The surface covered by this binder has two neighbouring parts: a helix and its following loop, where isoleucines sit among charged side chains, and a proline-bearing stretch that leads into another helix. It belongs to a MafI family immunity protein from Bacteroidota, and the binder is an antibody Fv.

Target sequence: MKTLVNALLRLIEIAKILGLDDRDLENAKEFLMHNEFGLCFDTIITQMYEYDIEIDNDFYESISKIGERMNLKQESYSFMKELIRDESNVPKPVKDELARIIAGLIE

Starting design: VH: QVQLVQSGAEVKKPGASVKVSCKASGYTFTFHDMHWVRQAPGQGLEWMGYINPNNGDTNYHQNFKDRVTMTRDTSISTAYMELSRLRSDDTAVYYCARNLWASKRFYNLDPWGQGTTVTVSS VL: DIVMSQSPSSLSASVGDRVTITCKSSQSYSNEDLLSQLVAWYQQKPGKSPKLLIYWASYRQSGVPDRFSGSGSGTDFTLTISSLQPEDFATYYCQQLALPLTFGQGTKLEIK

The predicted pose of the binder on its target:
Amino acid sequence: MKTLVNALLRLIEIAKILGLDDRDLENAKEFLMHNEFGLCFDTIITQMYEYDIEIDNDFYESISKIGERMNLKQESYSFMKELIRDESNVPKPVKDELARIIAGLIE
Amino acid sequence: QVQLVQSGAEVKKPGASVKVSCKASGYTFTFHDMHWVRQAPGQGLEWMGYINPNNGDTNYHQNFKDRVTMTRDTSISTAYMELSRLRSDDTAVYYCARNLWASKRFYNLDPWGQGTTVTVSS
Amino acid sequence: DIVMSQSPSSLSASVGDRVTITCKSSQSYSNEDLLSQLVAWYQQKPGKSPKLLIYWASYRQSGVPDRFSGSGSGTDFTLTISSLQPEDFATYYCQQLALPLTFGQGTKLEIK
Repeated sequence: MKTLVNALLRLIEIAKILGLDDRDLENAKEFLMHNEFGLCFDTIITQMYEYDIEIDNDFYESISKIGERMNLKQESYSFMKELIRDESNVPKPVKDELARIIAGLIE
Repeated sequence: QVQLVQSGAEVKKPGASVKVSCKASGYTFTFHDMHWVRQAPGQGLEWMGYINPNNGDTNYHQNFKDRVTMTRDTSISTAYMELSRLRSDDTAVYYCARNLWASKRFYNLDPWGQGTTVTVSS
Repeated sequence: DIVMSQSPSSLSASVGDRVTITCKSSQSYSNEDLLSQLVAWYQQKPGKSPKLLIYWASYRQSGVPDRFSGSGSGTDFTLTISSLQPEDFATYYCQQLALPLTFGQGTKLEIK
């Protein structure tokens, strides 16, 4: 549970870097502070979709693994595939940070 | 090939204004913030601010906010920086530089324009 | 503004030497803002505009030779050139990524 809280906090920081609005970030943090982990995750991914924040396939696979670790149905996050672009400019360090988050969740 | 081509050198008197242009090609102009950085002779790099060319929003360094105006014309993929009330210590090479990452709060500057020399002398 | 202190301010070295340039941030940051803990490195040759070498402290930009590497975290960052080449004669700048963006004062590398 502490590992999931740390992962979601780090995901909020990644979302900030990717350009998600401060209001959405604050809402996600509030859900997290009230132990609403599913709502925190859902806020992040739905607002990335709403604002058409571009991702790549590696980023999506990382997000899907977080959803799986949270026991979410694939349908809860698969819409994120629509953000995958050939011209995605997800920085490699962001993807590497996601990989570290996933590795921490295994522990 | 991403390219930024700036307007030519300017010689100005104290109290005047200068407007430097930066024409972009090889990428979608509205997706990437445009930064402006200057370099006085023999000196280091000084960030002046950036413009979001999609909506025109700007973020200026406090030292320039009263004298700088950054604009763009999306129809010709061109960004502009205007500096007013020039003084001799504004003599510098002025660069435009693209944020490498589209719509990100991650500020790596690549590529840079060739630079525009502005000389302010009486 | 965050001050980026580079050292040395100038350096003379021979072709084939290993060169290290350091950059220190004036602020000790919490982990709440990843951007404020990371740097980029630029190369500027005389009469030319700067060129991005390294971003996110250690990630090499496309087309940059393998002899350039970056490291560091927190407040202390380094750029290393593992085997200096004649074309590496330049001034090198670090940049911190929090707004307002600030650059180190530069390190002038002369090859002798």

Every structure and change in binding here was computed rather than measured. Numbering runs sequentially along each chain, without an antibody scheme. Binder residues are labelled heavy or light; all others are the target's.

## Variant 1

We begin in CDR-H3, with heavy W101H/K104Q. Heavy Trp101 rested against target Asn89 and Pro91, while heavy Lys104 grazed Leu18. Introduced into the starting design, the pair produced a large loss in predicted binding.

No reliable pose emerged. Histidine may offer proline too small a ring, although neither substitution was tested alone.

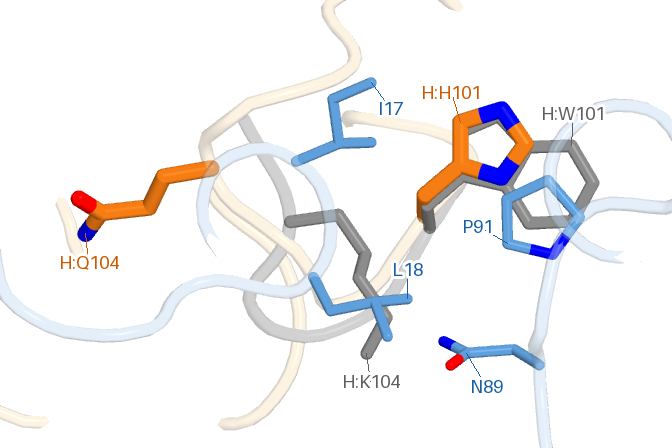
Heavy W101H/K104Q on the earlier pose near Leu18, Asn89 and Pro91, with old side chains gray, new ones orange and target residues blue. Dashes in these pictures mark polar contacts in a single prediction; a bond that most other predictions lack is treated as absent in the text.

## Variant 2

Heavy R105K/light W56L changed an arginine that lay against Lys16 and formed a salt bridge with Asp22, and a tryptophan covering Ile17 and Pro93. This set was predicted to underperform the start by a wide margin.

The binder could not be placed confidently. Lysine kept the charge, so arginine's reach, tryptophan's breadth or both probably mattered.

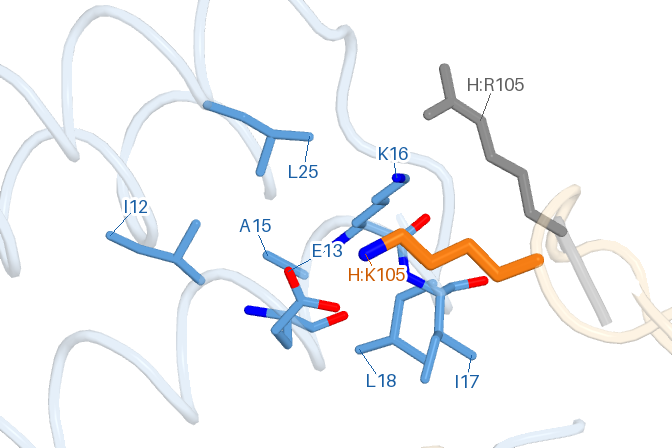
Heavy R105K laid onto the earlier pose, beside Lys16 and Ile17.

## Variant 3

In heavy F31S/W101D, the phenylalanine had no stable partner, while the tryptophan met Asn89 and Pro91. Modelled binding was far weaker than that of the start.

There was no dependable structure to inspect. A small, charged aspartate seems a poor cover for proline, though the serine's share is unknown.

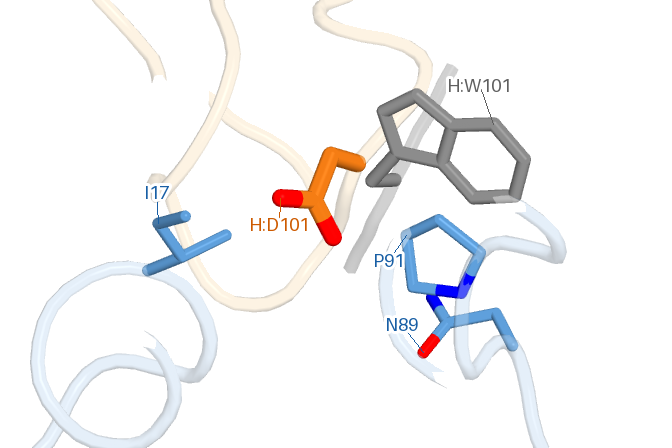
Heavy W101D on the earlier pose, with Ile17, Asn89 and Pro91.

## Variant 4

Heavy K104L/R105S replaced the lysine brushing Leu18 and the arginine engaging Lys16 and Asp22. For this pair, predicted binding was much lower.

The pose was uncertain. Removing both positive charges, and with them the salt bridge to Asp22, is a plausible cause.

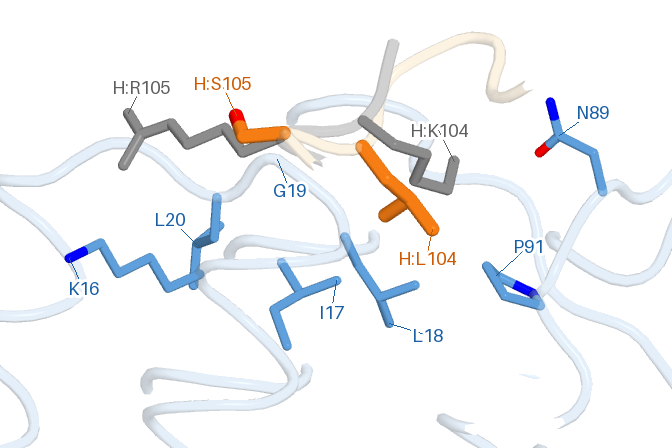
Heavy K104L/R105S on the earlier pose, near Lys16, Ile17 and Leu18.

## Variant 5

Next came heavy A102G/light L35F. The alanine just reached Asn89, and the leucine had no lasting contact. Once both were replaced, the Fv became a tighter binder in the prediction, and the best design so far.

Light Phe35 settled against Lys16 and Ile17, and heavy Gly102 skimmed Glu54. Heavy Lys104 gained a salt bridge to Glu54 and a hydrogen bond to its backbone, while heavy Arg105 reached Gly19. Glycine may have let CDR-H3 adjust, but its effect cannot be separated from the ring's.

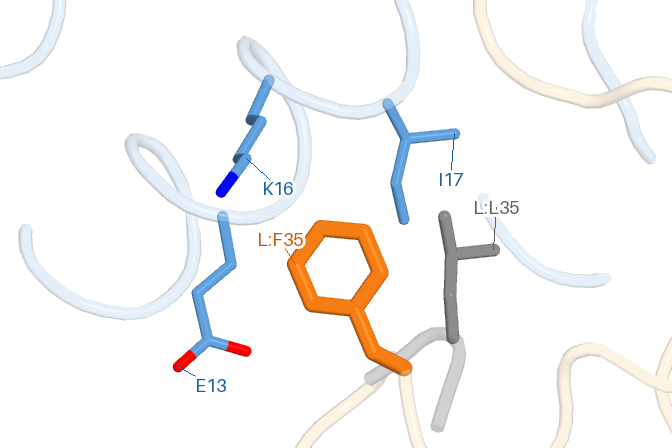
Light L35F beside Glu13, Lys16 and Ile17.

## Variant 6

Heavy T28N/R105E altered a threonine at the edge of Glu87 and a well-connected arginine. The latter now lay on Ile17 and Gly19, hydrogen-bonded with the backbones of Ile17 and Leu20, and paired with Asp22. In the best design so far, these substitutions produced a steep loss in computed binding.

No trustworthy pose resulted. Glutamate facing Asp22 would be expected to turn attraction into repulsion.

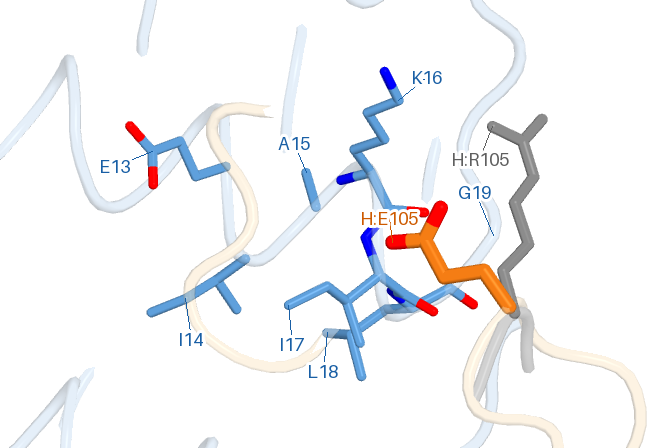
Heavy R105E on the earlier pose, near Lys16, Ile17 and Gly19.

## Variant 7

With heavy H32L/light W56Y, we replace a histidine grazing Glu87 and Asn89 and the tryptophan spanning Ile17 and Pro93. The set underperformed the best design so far in predicted binding.

The pose shifted. Light Tyr56 kept only Pro93, heavy Leu32 found no steady partner, and heavy Lys104 let go of Leu18 and Glu54. New packing on Arg10, Pro91 and Pro93 apparently did not compensate. Tyrosine may be too small to bridge both parts of the site.

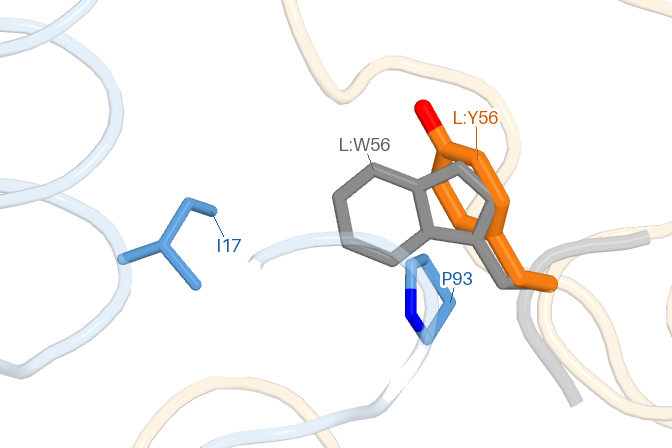
Light W56Y with Ile17 and Pro93.

## Variant 8

Heavy G102R/R105Y changed the glycine near Glu54 and the arginine holding the stretch from Ile17 to Asp22. This variant's modelled binding was weaker than that of the best design so far.

Heavy Arg102 formed a salt bridge with Glu54, but heavy Tyr105 only leaned on Lys16. Heavy Lys104 lost Leu18 and its bond to the Glu54 backbone. The new charge pair probably could not repay those losses.

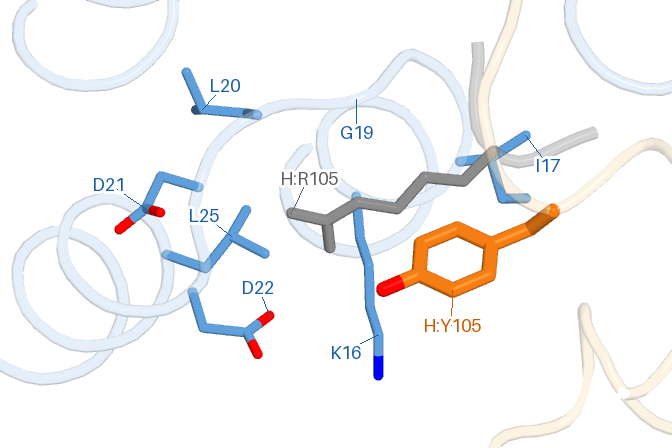
Heavy R105Y near Lys16, Gly19, Leu20 and Asp22.

## Variant 9

Heavy F31S/light D33P concerned a phenylalanine now faintly touching Glu54 and Arg85, and an aspartate without a stable contact. For this pair, predicted binding was higher, and both substitutions were carried forward.

Heavy Ser31 only grazed Asn89, as light Pro33 did Glu13. Heavy Phe106 gained Pro93, while heavy Lys104 lost its salt bridge. These contacts do not clearly explain the gain; perhaps proline steadied CDR-L1 or removed an unwelcome charge near Glu13.

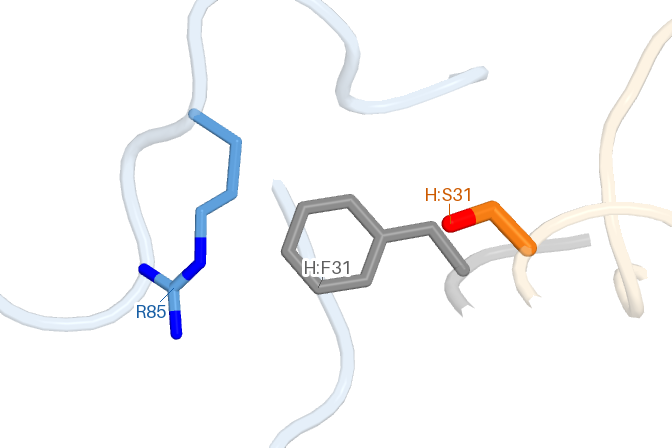
Heavy F31S with Arg85.

## Variant 10

Heavy R105F/light L34K replaced the arginine paired with Asp22 and a leucine nestled among Glu13, Ile14, Ile17 and Glu97. With them in place, the Fv became a far weaker predicted binder.

Its position was unresolved. Phenylalanine cannot supply arginine's polar bonds, and lysine may sit poorly against isoleucines despite the nearby acids.

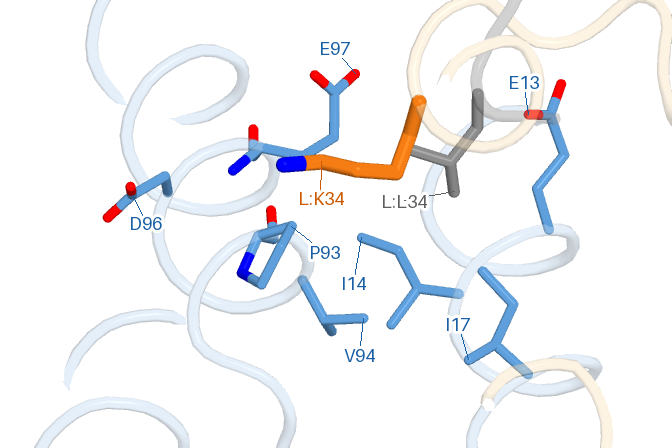
Light L34K on the earlier pose, among Glu13, Ile14, Ile17 and Glu97.

## Variant 11

Heavy Y27H/S31F exchanged a tyrosine with no regular contact and the serine skimming Asn89. Introduced into the best design so far, they produced a loss in modelled binding.

Both new residues made only glancing contacts, and heavy Phe106 lost Pro93. That mirrors variant 9 and suggests serine suits heavy position 31, though neither comparison isolated it.

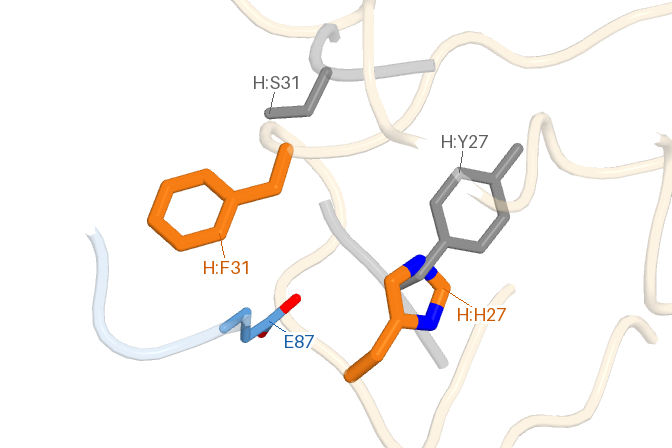
Heavy Y27H/S31F near Glu87.

## Variant 12

Heavy H32W/light Y55H changed the histidine bordering Glu87 and Asn89 and a framework tyrosine resting on Pro93. This set was computed to bind less well than the best design so far.

Heavy Trp32 packed against Asn89 and light His55 retained Pro93, but heavy Phe106 slipped off that proline. Thinner cover of Pro93 may have outweighed the added contact.

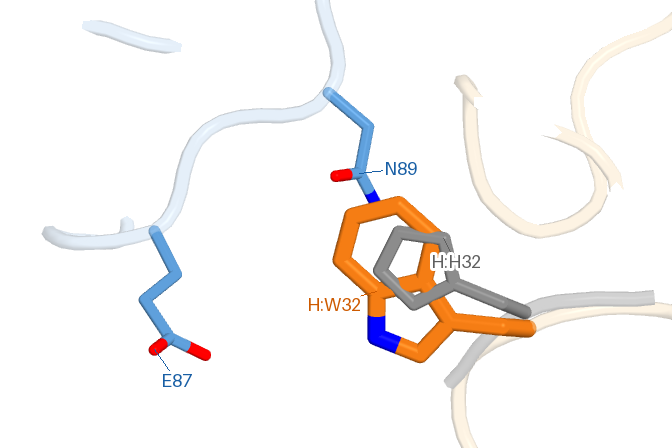
Heavy H32W beside Glu87 and Asn89.

## Variant 13

In heavy W101S/light E32H, the tryptophan had covered Val90 and Pro91, and the glutamate had pressed against the like-charged Glu13. Predicted binding was far weaker than that of the best design so far.

No convincing pose appeared. Any relief of repulsion was probably overwhelmed by losing the tryptophan, consistent with variants 1 and 3.

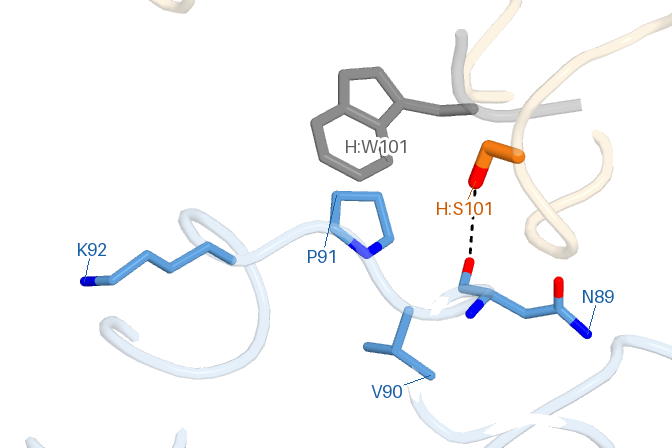
Heavy W101S on the earlier pose, near Asn89, Val90 and Pro91.

## Variant 14

Heavy T28L/K104I replaced a threonine hydrogen-bonded to Glu87 and a lysine that lay along Leu18 and Asn89, bonding to the backbones of Glu54 and Ser88. Here, computed binding was lower.

Heavy Leu28 made no lasting contact, heavy Ile104 met Leu18 and Pro91, and heavy Trp101 lost Val90. Nonpolar packing apparently could not replace the hydrogen bonds.

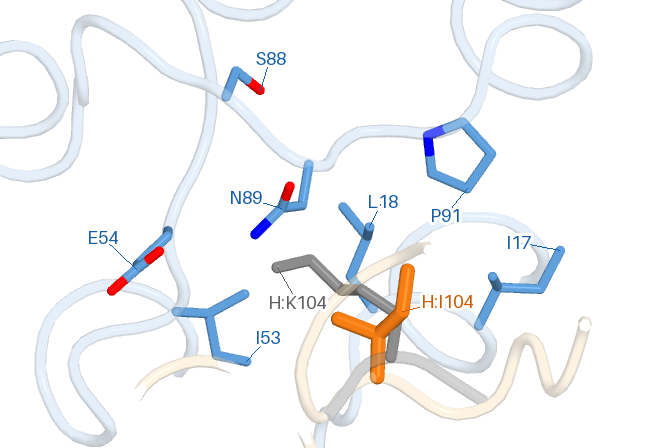
Heavy K104I among Leu18, Glu54, Ser88 and Pro91.

## Variant 15

Light F35L/Q37K changed the phenylalanine on Lys16 and Ile17 and a glutamine with no steady partner. Once they were introduced, the Fv became a tighter predicted binder, and both were kept.

Light Leu35 retained those contacts and added Glu13, through packing and a backbone hydrogen bond. Light Tyr29 reached Lys16, light Glu32 formed a salt bridge with Arg10, and light Leu34 traded Ile17 for Arg10. Light Lys37 made no stable contact. The smaller leucine may have helped CDR-L1 settle, or the lysine may have acted indirectly.

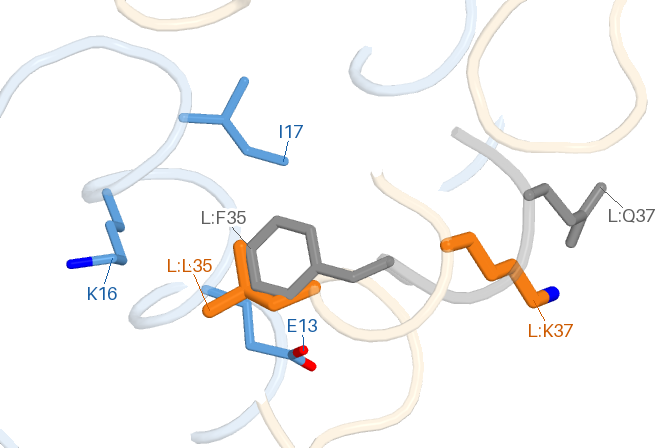
Light F35L/Q37K with Glu13, Lys16 and Ile17.

## The resulting design

Variant 15 was the best overall, with predicted binding far better than the start's. It carried heavy F31S/A102G and light D33P/Q37K, light position 35 having returned to leucine.

Final design: VH: QVQLVQSGAEVKKPGASVKVSCKASGYTFTSHDMHWVRQAPGQGLEWMGYINPNNGDTNYHQNFKDRVTMTRDTSISTAYMELSRLRSDDTAVYYCARNLWGSKRFYNLDPWGQGTTVTVSS VL: DIVMSQSPSSLSASVGDRVTITCKSSQSYSNEPLLSKLVAWYQQKPGKSPKLLIYWASYRQSGVPDRFSGSGSGTDFTLTISSLQPEDFATYYCQQLALPLTFGQGTKLEIK

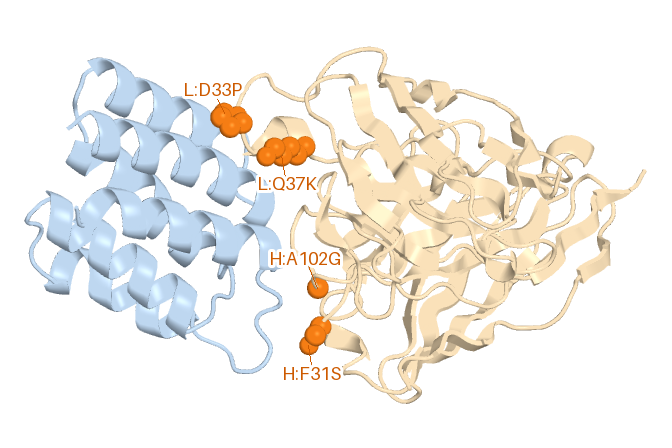
The whole final complex, with the target pale blue, the binder pale orange and side chains that differ from the start as orange spheres.

## What this target wants

Because substitutions came in pairs, individual preferences remain inferences. Over target Pro91 and Pro93, the predictions favor broad aromatics: heavy Trp101 and Phe106, and light Tyr55, Trp56 and Tyr59. Along the helix from Arg10 to Ile17, they favor leucines at light 34 and 35, with light Glu32 pairing with Arg10 and Lys29.

The target's loops appear to want hydrogen bond donors: heavy Thr28 for Glu87, heavy Lys104 for the Glu54 and Ser88 backbones, and heavy Arg105 for those of Gly19 and Leu20. That arginine's salt bridge to Asp22 was absent from the final model, so its value probably goes beyond charge. Small residues seem to suit heavy 31 and 102.

The predictions argue against shrinking either interface tryptophan, replacing heavy Arg105 or trading those donors for nonpolar side chains. Every predicted gain left the aromatics over the prolines, and the donors, in place while changing the residues around them.